# A nanobody against bacterial acylphosphatase

A valine on a β-strand of bacterial acylphosphatase offers a binder two things: backbone groups for hydrogen bonding and a nonpolar side chain for packing. Our starting nanobody uses both. All structures and outcomes here are computed predictions, and none is measured.

Target sequence: MSEPKDAPARDAGDVLVTVHGRVQGVGFRESMIAAAMALGVSGWVRNRIEGSVEAVLRGTPQARQALLRWSQRGPAAARVERVEVRPASAQESELVRDGFRRLETR

Starting nanobody: EVQLQASGGGFVQPGGSLRLSCAASGAISSINIMGWFRQAPGKEREFVSAITSGRVPIHYYADSVKGRFTISRDNSKNTVYLQMNSLRAEDTATYYCAWGSPDVGSGDYAYWGQGTQVTVSS

Backbone model:
Amino acid sequence: MSEPKDAPARDAGDVLVTVHGRVQGVGFRESMIAAAMALGVSGWVRNRIEGSVEAVLRGTPQARQALLRWSQRGPAAARVERVEVRPASAQESELVRDGFRRLETR
Amino acid sequence: EVQLQASGGGFVQPGGSLRLSCAASGAISSINIMGWFRQAPGKEREFVSAITSGRVPIHYYADSVKGRFTISRDNSKNTVYLQMNSLRAEDTATYYCAWGSPDVGSGDYAYWGQGTQVTVSS
């Protein structure tokens, strides 16, 4: 029996990331933009009304994983409790431009 | 060596819920990711959900189960759970738990449990 090959790290496409915890009002979005630019990740980040931070990450698997690891910590004032990841929808991916940008709270 | 025991499958009507468990024993100190896969007859095995070890876990979900399934773990019991809500007929499959290390070159899970059957039908 061959080994399964469908691990999350092997996705070729954009991912949606949701960061839960004390993550709003602590500079999370601004710090994430800086980290994404340093890592060569395109995408966007926004606050959600329910209190999480939500982002789409586009880039090489290695660059996306590095930013995902960063998001487990965030800026010094943040307290991240967990991170959730799924494939981005087409609508979410349509919002990606060059660079990494902040979108309005939703 | 790691041994995995999946359980919790069964028959359920659409809209119902089931909770799967995957208990691990053996040399588990090197394991960094634990996941669930499923395979329906005539289809390829597909990823369902995974959770990483560590203080701030990452929860991964396939798009087809987002919002309906929740993965969690209990480190004191070396057990991973999959809470499956709002079940649909297309969730019918044999569910397999798998444990792996992110450091493995091919990125695949090294240890697999025997499957547990989930059947969703009216």

Numbering runs sequentially along each chain, without an antibody scheme. The valine is target V83. Binder P57 and H59 in CDR2, with framework Y61, pair with the backbone of target V83 and V85 as a neighboring strand would. Binder V56 and I58 lie against target Q72 on a nearby helix. Each step mutates the current lead, the best nanobody so far.

## The CDR2 strand and the CDR3 loop

Step 1. How does predicted affinity change with H59L?

Result: It rises, and this variant becomes the current lead. Like histidine, leucine rests against target R82 and E84 and keeps the backbone bonds to V83 and V85. Its nonpolar side chain may better suit the hydrocarbon stems of those charged residues. Binder P57 also gains packing on target R82, and binder S106 gains a backbone hydrogen bond to target R10.

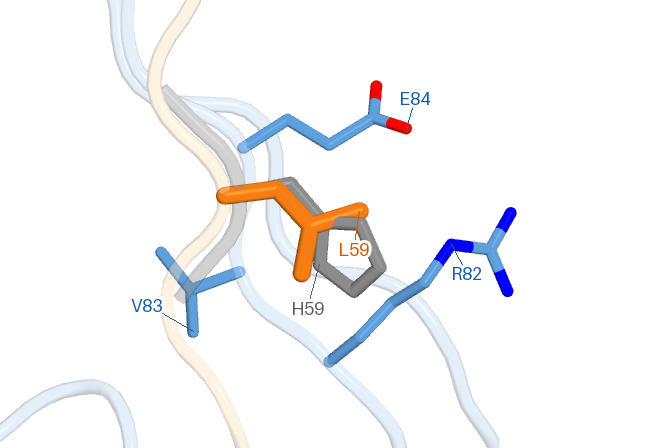
H59L beside target R82, V83 and E84, with the old side chain gray, the new one orange and target residues blue. These views use one predicted model apiece and draw its polar contacts as dashes; the description keeps to bonds found in a majority of the models.

Step 2. Is S106Y, in CDR3, predicted to bind more strongly, more weakly or the same?

Result: More strongly, so it joins H59L in the lead. The bond to target R10 disappears, and tyrosine finds no lasting partner. However, the nanobody shifts, bringing its V104 against target P61. The benefit may therefore be indirect, through how CDR3 sits.

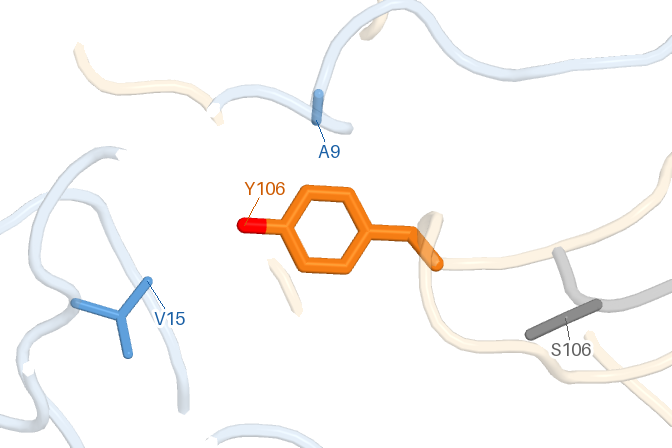
S106Y near target A9 and V15, with the old binder overlaid on the new pose.

Step 3. Does S53R + S101T + Y106T favor or disfavor predicted binding?

Result: It disfavors it. Binder positions 53 and 101 make no regular contact before or after. The nanobody moves, with T106 meeting target P8 and V56 meeting target R82, while its V104 leaves target P61. This step alone cannot separate the mutations' effects.

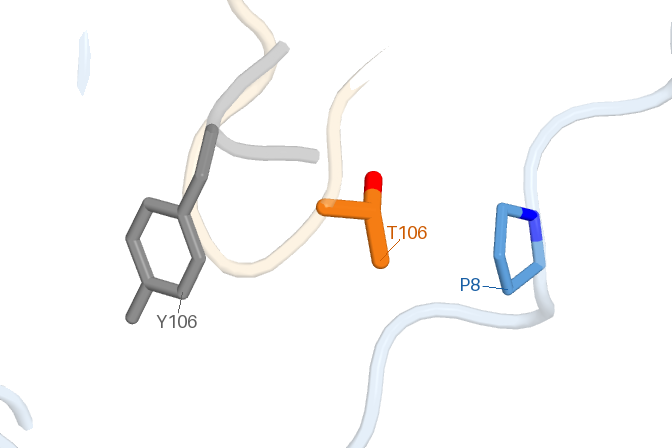
Y106T near target P8, with the old binder overlaid on the new pose.

Step 4. Where does Y106T alone stand against the current lead in predicted binding?

Result: Behind it. Neither side chain holds onto the target, yet the nanobody again shifts and its V104 loses target P61. Replacing tyrosine is enough to cause a setback, which supports an indirect role for it.

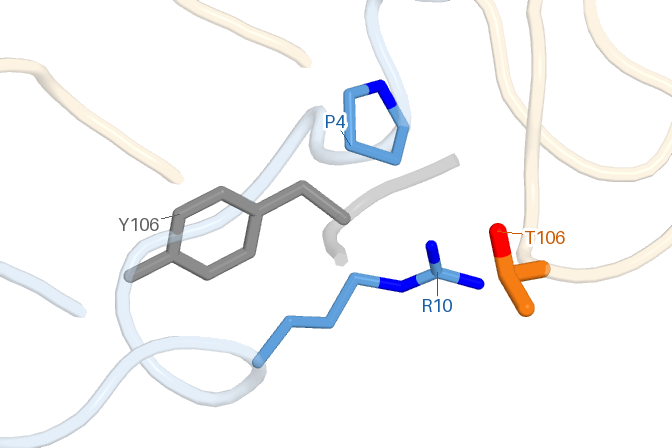
Y106T near target P4 and R10, with the old binder overlaid on the new pose.

Step 5. Does predicted binding go up, down or stay flat with P57G + D103S + G107W?

Result: Down, by a lot. Glycine keeps the backbone bond to target V83 but gives up proline's packing on R82. S103 and W107 only graze the target. Binder I58 gains target L68, while binder V104 loses target P61. Added flexibility at 57 or bulk at 107 could be responsible, but neither is isolated.

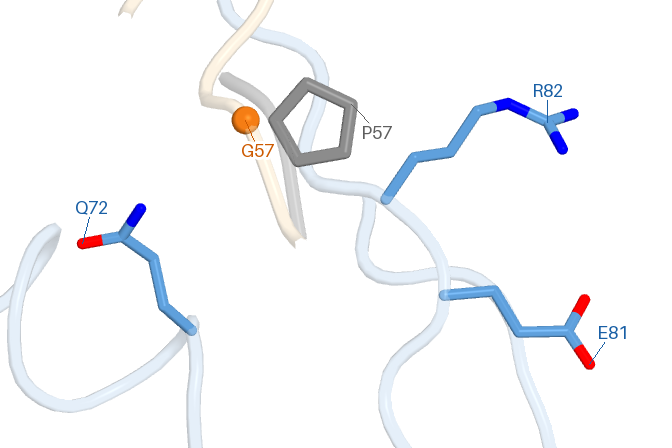
P57G beside target Q72, E81 and R82.

## The helix-facing side of CDR2, and CDR3

Step 6. If we make I58N, do we lose predicted affinity?

Result: Yes, a great deal. Isoleucine lies against target Q72, whereas the asparagine variant has no reliable docking position. This spot is near target L68 and V83, and a polar amide may be costly to shield from water there.

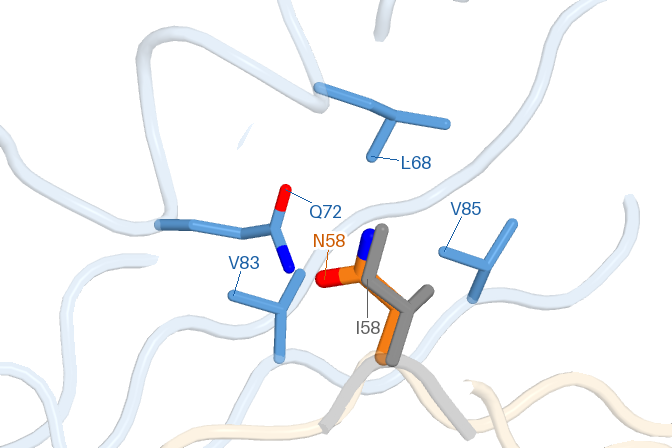
I58N near target L68, Q72, V83 and V85, with the variant overlaid on the earlier pose.

Step 7. What happens to predicted affinity with Y106V?

Result: It falls. Valine settles against target R10 and D11, where tyrosine has no persistent contact. The contacts do not explain the loss, but they show that touching more of the target need not help.

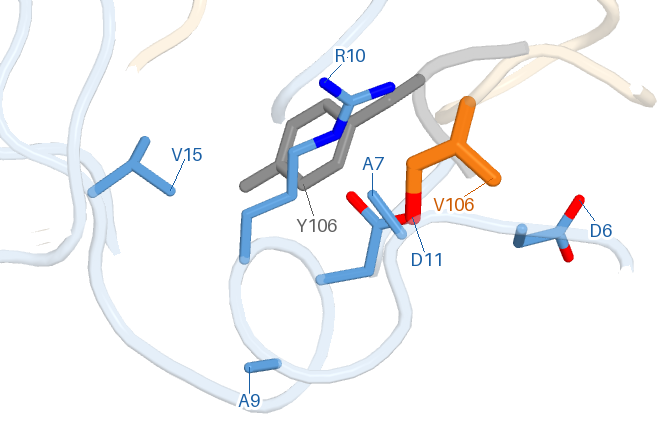
Y106V near target A9, R10, D11 and V15.

Step 8. Is I58Y + L59W + V104Y a stronger, weaker or unchanged binder in the prediction?

Result: Much weaker. In the lead, I58 meets target Q72, L59 meets R82 and E84, and V104 meets P61, Q62 and Q65. With large rings at all these positions, the complex cannot be placed with confidence. Crowding is plausible, though no single mutation can be blamed.

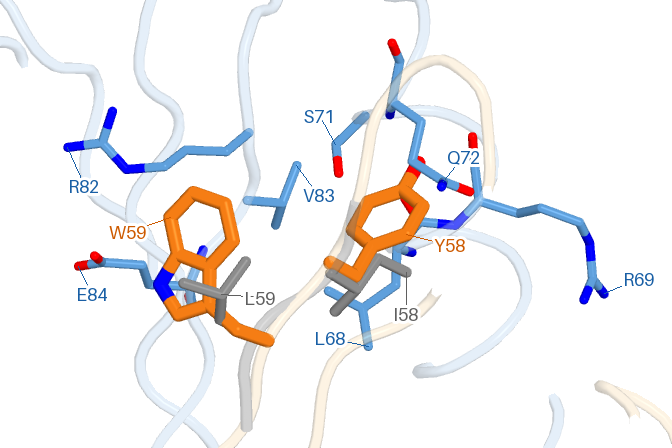
I58Y and L59W near target L68, Q72, R82 and E84, with the variant overlaid on the earlier pose.

Step 9. Is D103L + V104Y + Y106A expected to help or hinder binding?

Result: It hinders it. The nanobody shifts, and its Y104 lies on target R10 and Q65, giving up valine's contacts with P61 and Q62. L103 loses aspartate's faint contacts, and A106 only brushes target R10. The rearranged loop may fit less well, but the cause is shared or uncertain.

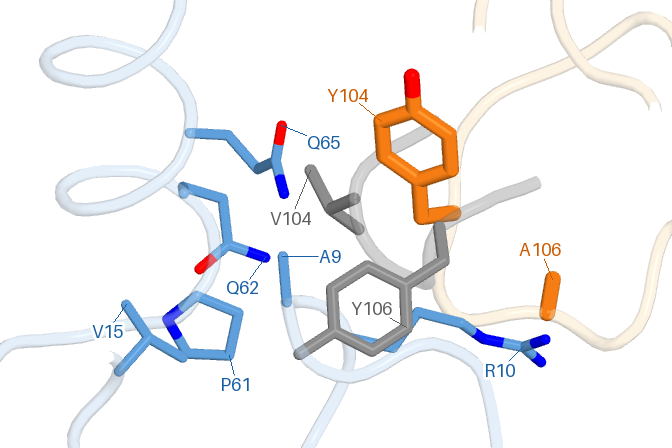
V104Y and Y106A near target R10, P61, Q62 and Q65.

Step 10. Is I58H ahead of, behind or level with the current lead in predicted binding?

Result: Far behind. As with asparagine, replacing the isoleucine that meets target Q72 leaves no dependable bound arrangement. Histidine and asparagine differ in size and shape but are both polar, suggesting that this position needs a nonpolar side chain.

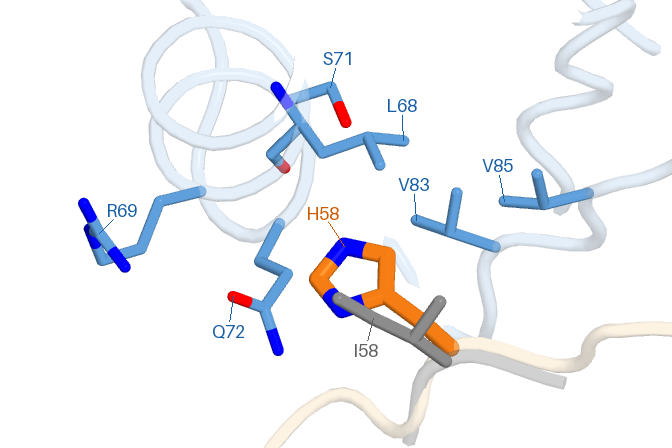
I58H near target L68, Q72, V83 and V85, with the variant overlaid on the earlier pose.

Step 11. Up, down or flat: where does G105Q send predicted binding?

Result: Down. Glycine's light touch on target R10 disappears, and neighboring binder V104 loses target P61. Glycine permits backbone angles that other residues resist, so it may help CDR3 present that valine.

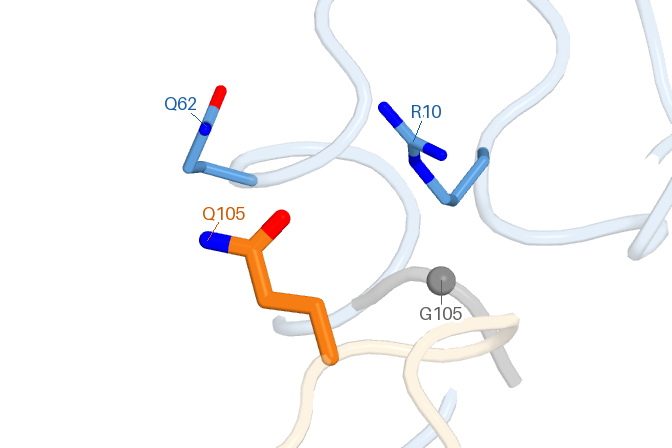
G105Q near target R10 and Q62.

Step 12. Does D108Y cost us predicted affinity?

Result: Yes, it does. Aspartate has no regular partner, while tyrosine reaches target E3, and binder Y106 gains target R10. These additions do not explain the decline. Both involve the target's N-terminal stretch, which may be too mobile to reward packing.

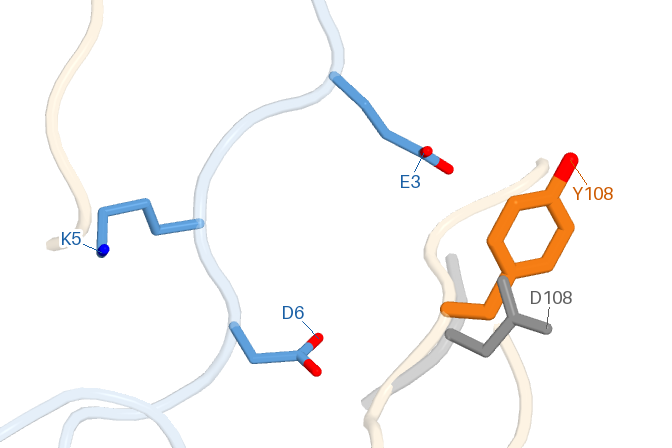
D108Y near target E3, K5 and D6.

## CDR1 and the strand-and-helix face

Step 13. How does predicted affinity respond to N32A + I33G + S53R?

Result: It rises, and all three mutations enter the current lead. Neither the CDR1 pair nor position 53 in CDR2 holds the target before or after. The nanobody shifts so that its D103 packs on target Q65, while its V104 gains packing on target R64 and a backbone hydrogen bond to Q65. Binder L59 loses target R82. The mutations probably act by repositioning the loops, and none can be credited alone.

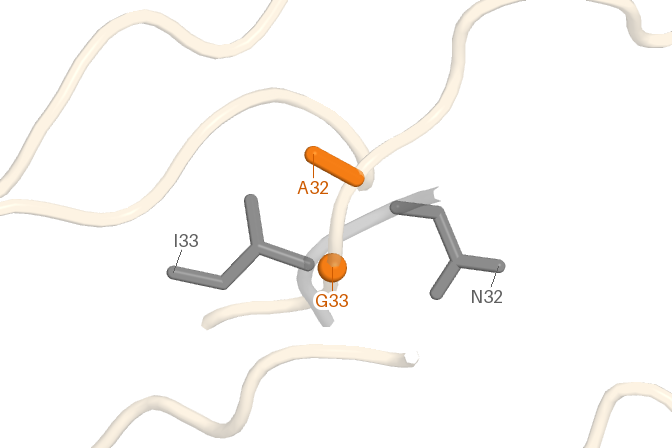
N32A and I33G, with no target residue close enough to draw.

Step 14. Does P57M strengthen, weaken or preserve predicted binding?

Result: It weakens it greatly. Methionine keeps proline's packing on target R82 and backbone bond to V83. However, hydrogen bonds from binder V56 to target Q72 and from binder Y60 to target Q65 vanish, despite added packing on target L68 and Q65. Proline's ring may hold CDR2 in a useful shape, an idea that also fits the glycine variant in step 5.

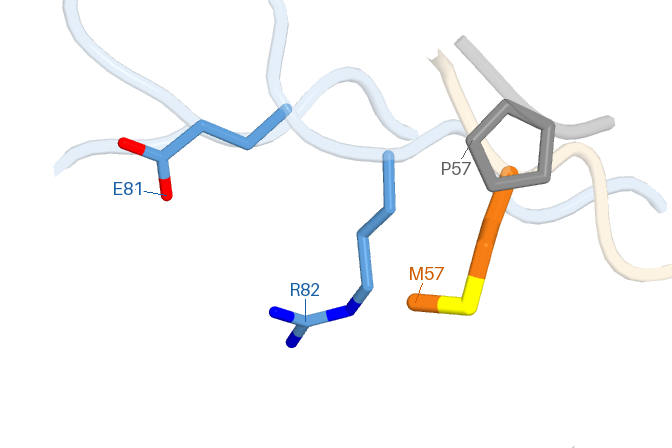
P57M beside target E81 and R82.

Step 15. Does the prediction favor or disfavor I58L?

Result: It disfavors it, though less severely than the polar replacements in their steps. Leucine meets the same target residues, Q72 and V83, so the contacts alone give no explanation. Isoleucine branches closer to the backbone, which may suit the local space and extended conformation better.

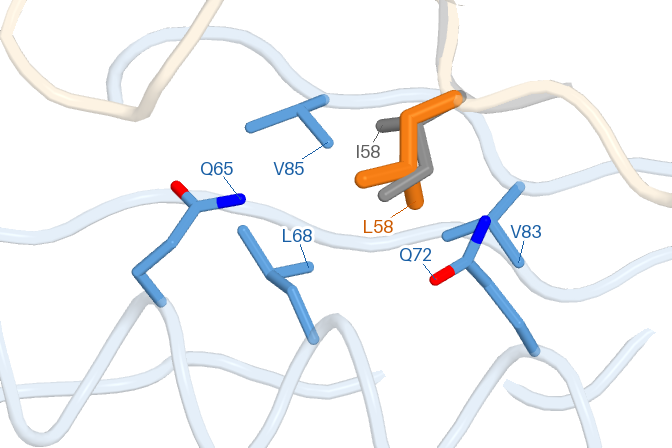
I58L among target Q65, L68, Q72, V83 and V85.

Step 16. Where does L59F + V104I + Y106W stand against the current lead in predicted binding?

Result: Behind it. F59 keeps leucine's contacts and adds target R82. I104 trades target P61 for packing on V15, Q65 and L68, while W106 reaches target P87 instead of skimming P8 and R10. Binder Y60 gains target L68 but loses its hydrogen bond to Q65. The extra bulk may disturb the fit, although no mutation is tested alone.

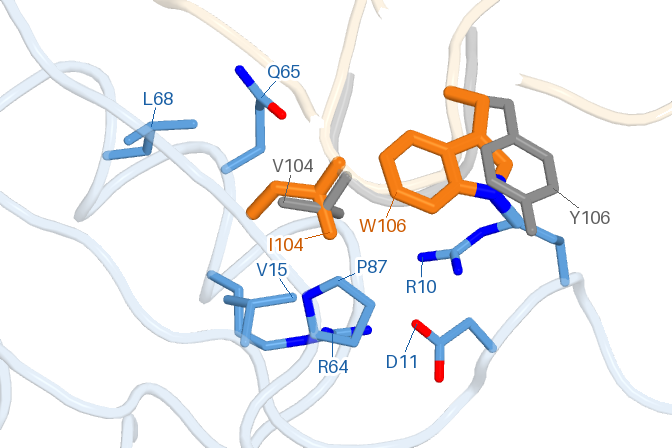
V104I and Y106W near target V15, R64, Q65, L68 and P87.

## The whole interface

The best design comes from step 13 and carries N32A + I33G + S53R + H59L + S106Y. Its predicted binding is far better than the starting nanobody's, and its interface is modelled with confidence.

Final nanobody: EVQLQASGGGFVQPGGSLRLSCAASGAISSIAGMGWFRQAPGKEREFVSAITRGRVPILYYADSVKGRFTISRDNSKNTVYLQMNSLRAEDTATYYCAWGSPDVGYGDYAYWGQGTQVTVSS

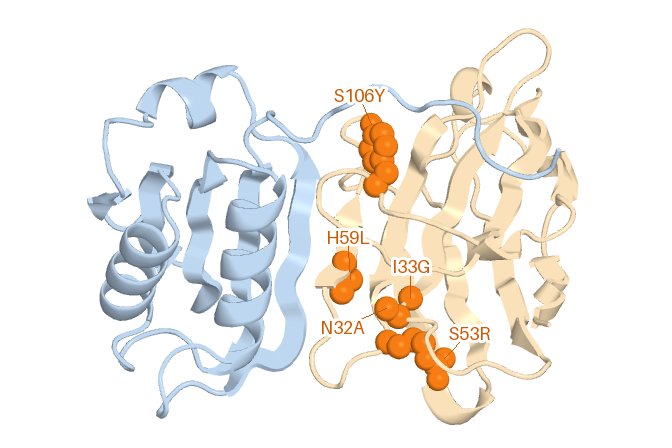
The final complex, with the target pale blue, the binder pale orange and side chains that differ from the start as orange spheres.

The predictions favor a binder that pairs its backbone with target V83 and V85, here through positions 57, 59 and 61. Along that strand they prefer rigid proline at 57, nonpolar and β-branched isoleucine at 58 against target Q72 and V83, and leucine over histidine at 59 beside target E84.

They also favor a hold on the neighboring helix. Binder V56 hydrogen-bonds to target Q72, and binder Y60 and V104 to target Q65. The compact V104 also covers target P61 and R64. Glycine at 105 and tyrosine at 106 appear to support this fit indirectly, as does the combination of A32, G33 and R53.

The predictions argue against polar residues at 58, replacing proline at 57, and adding bulk at several interface positions together. Extra contacts with the target's N-terminal stretch bring no dependable gain, and the favored design concentrates its grip on the strand and helix.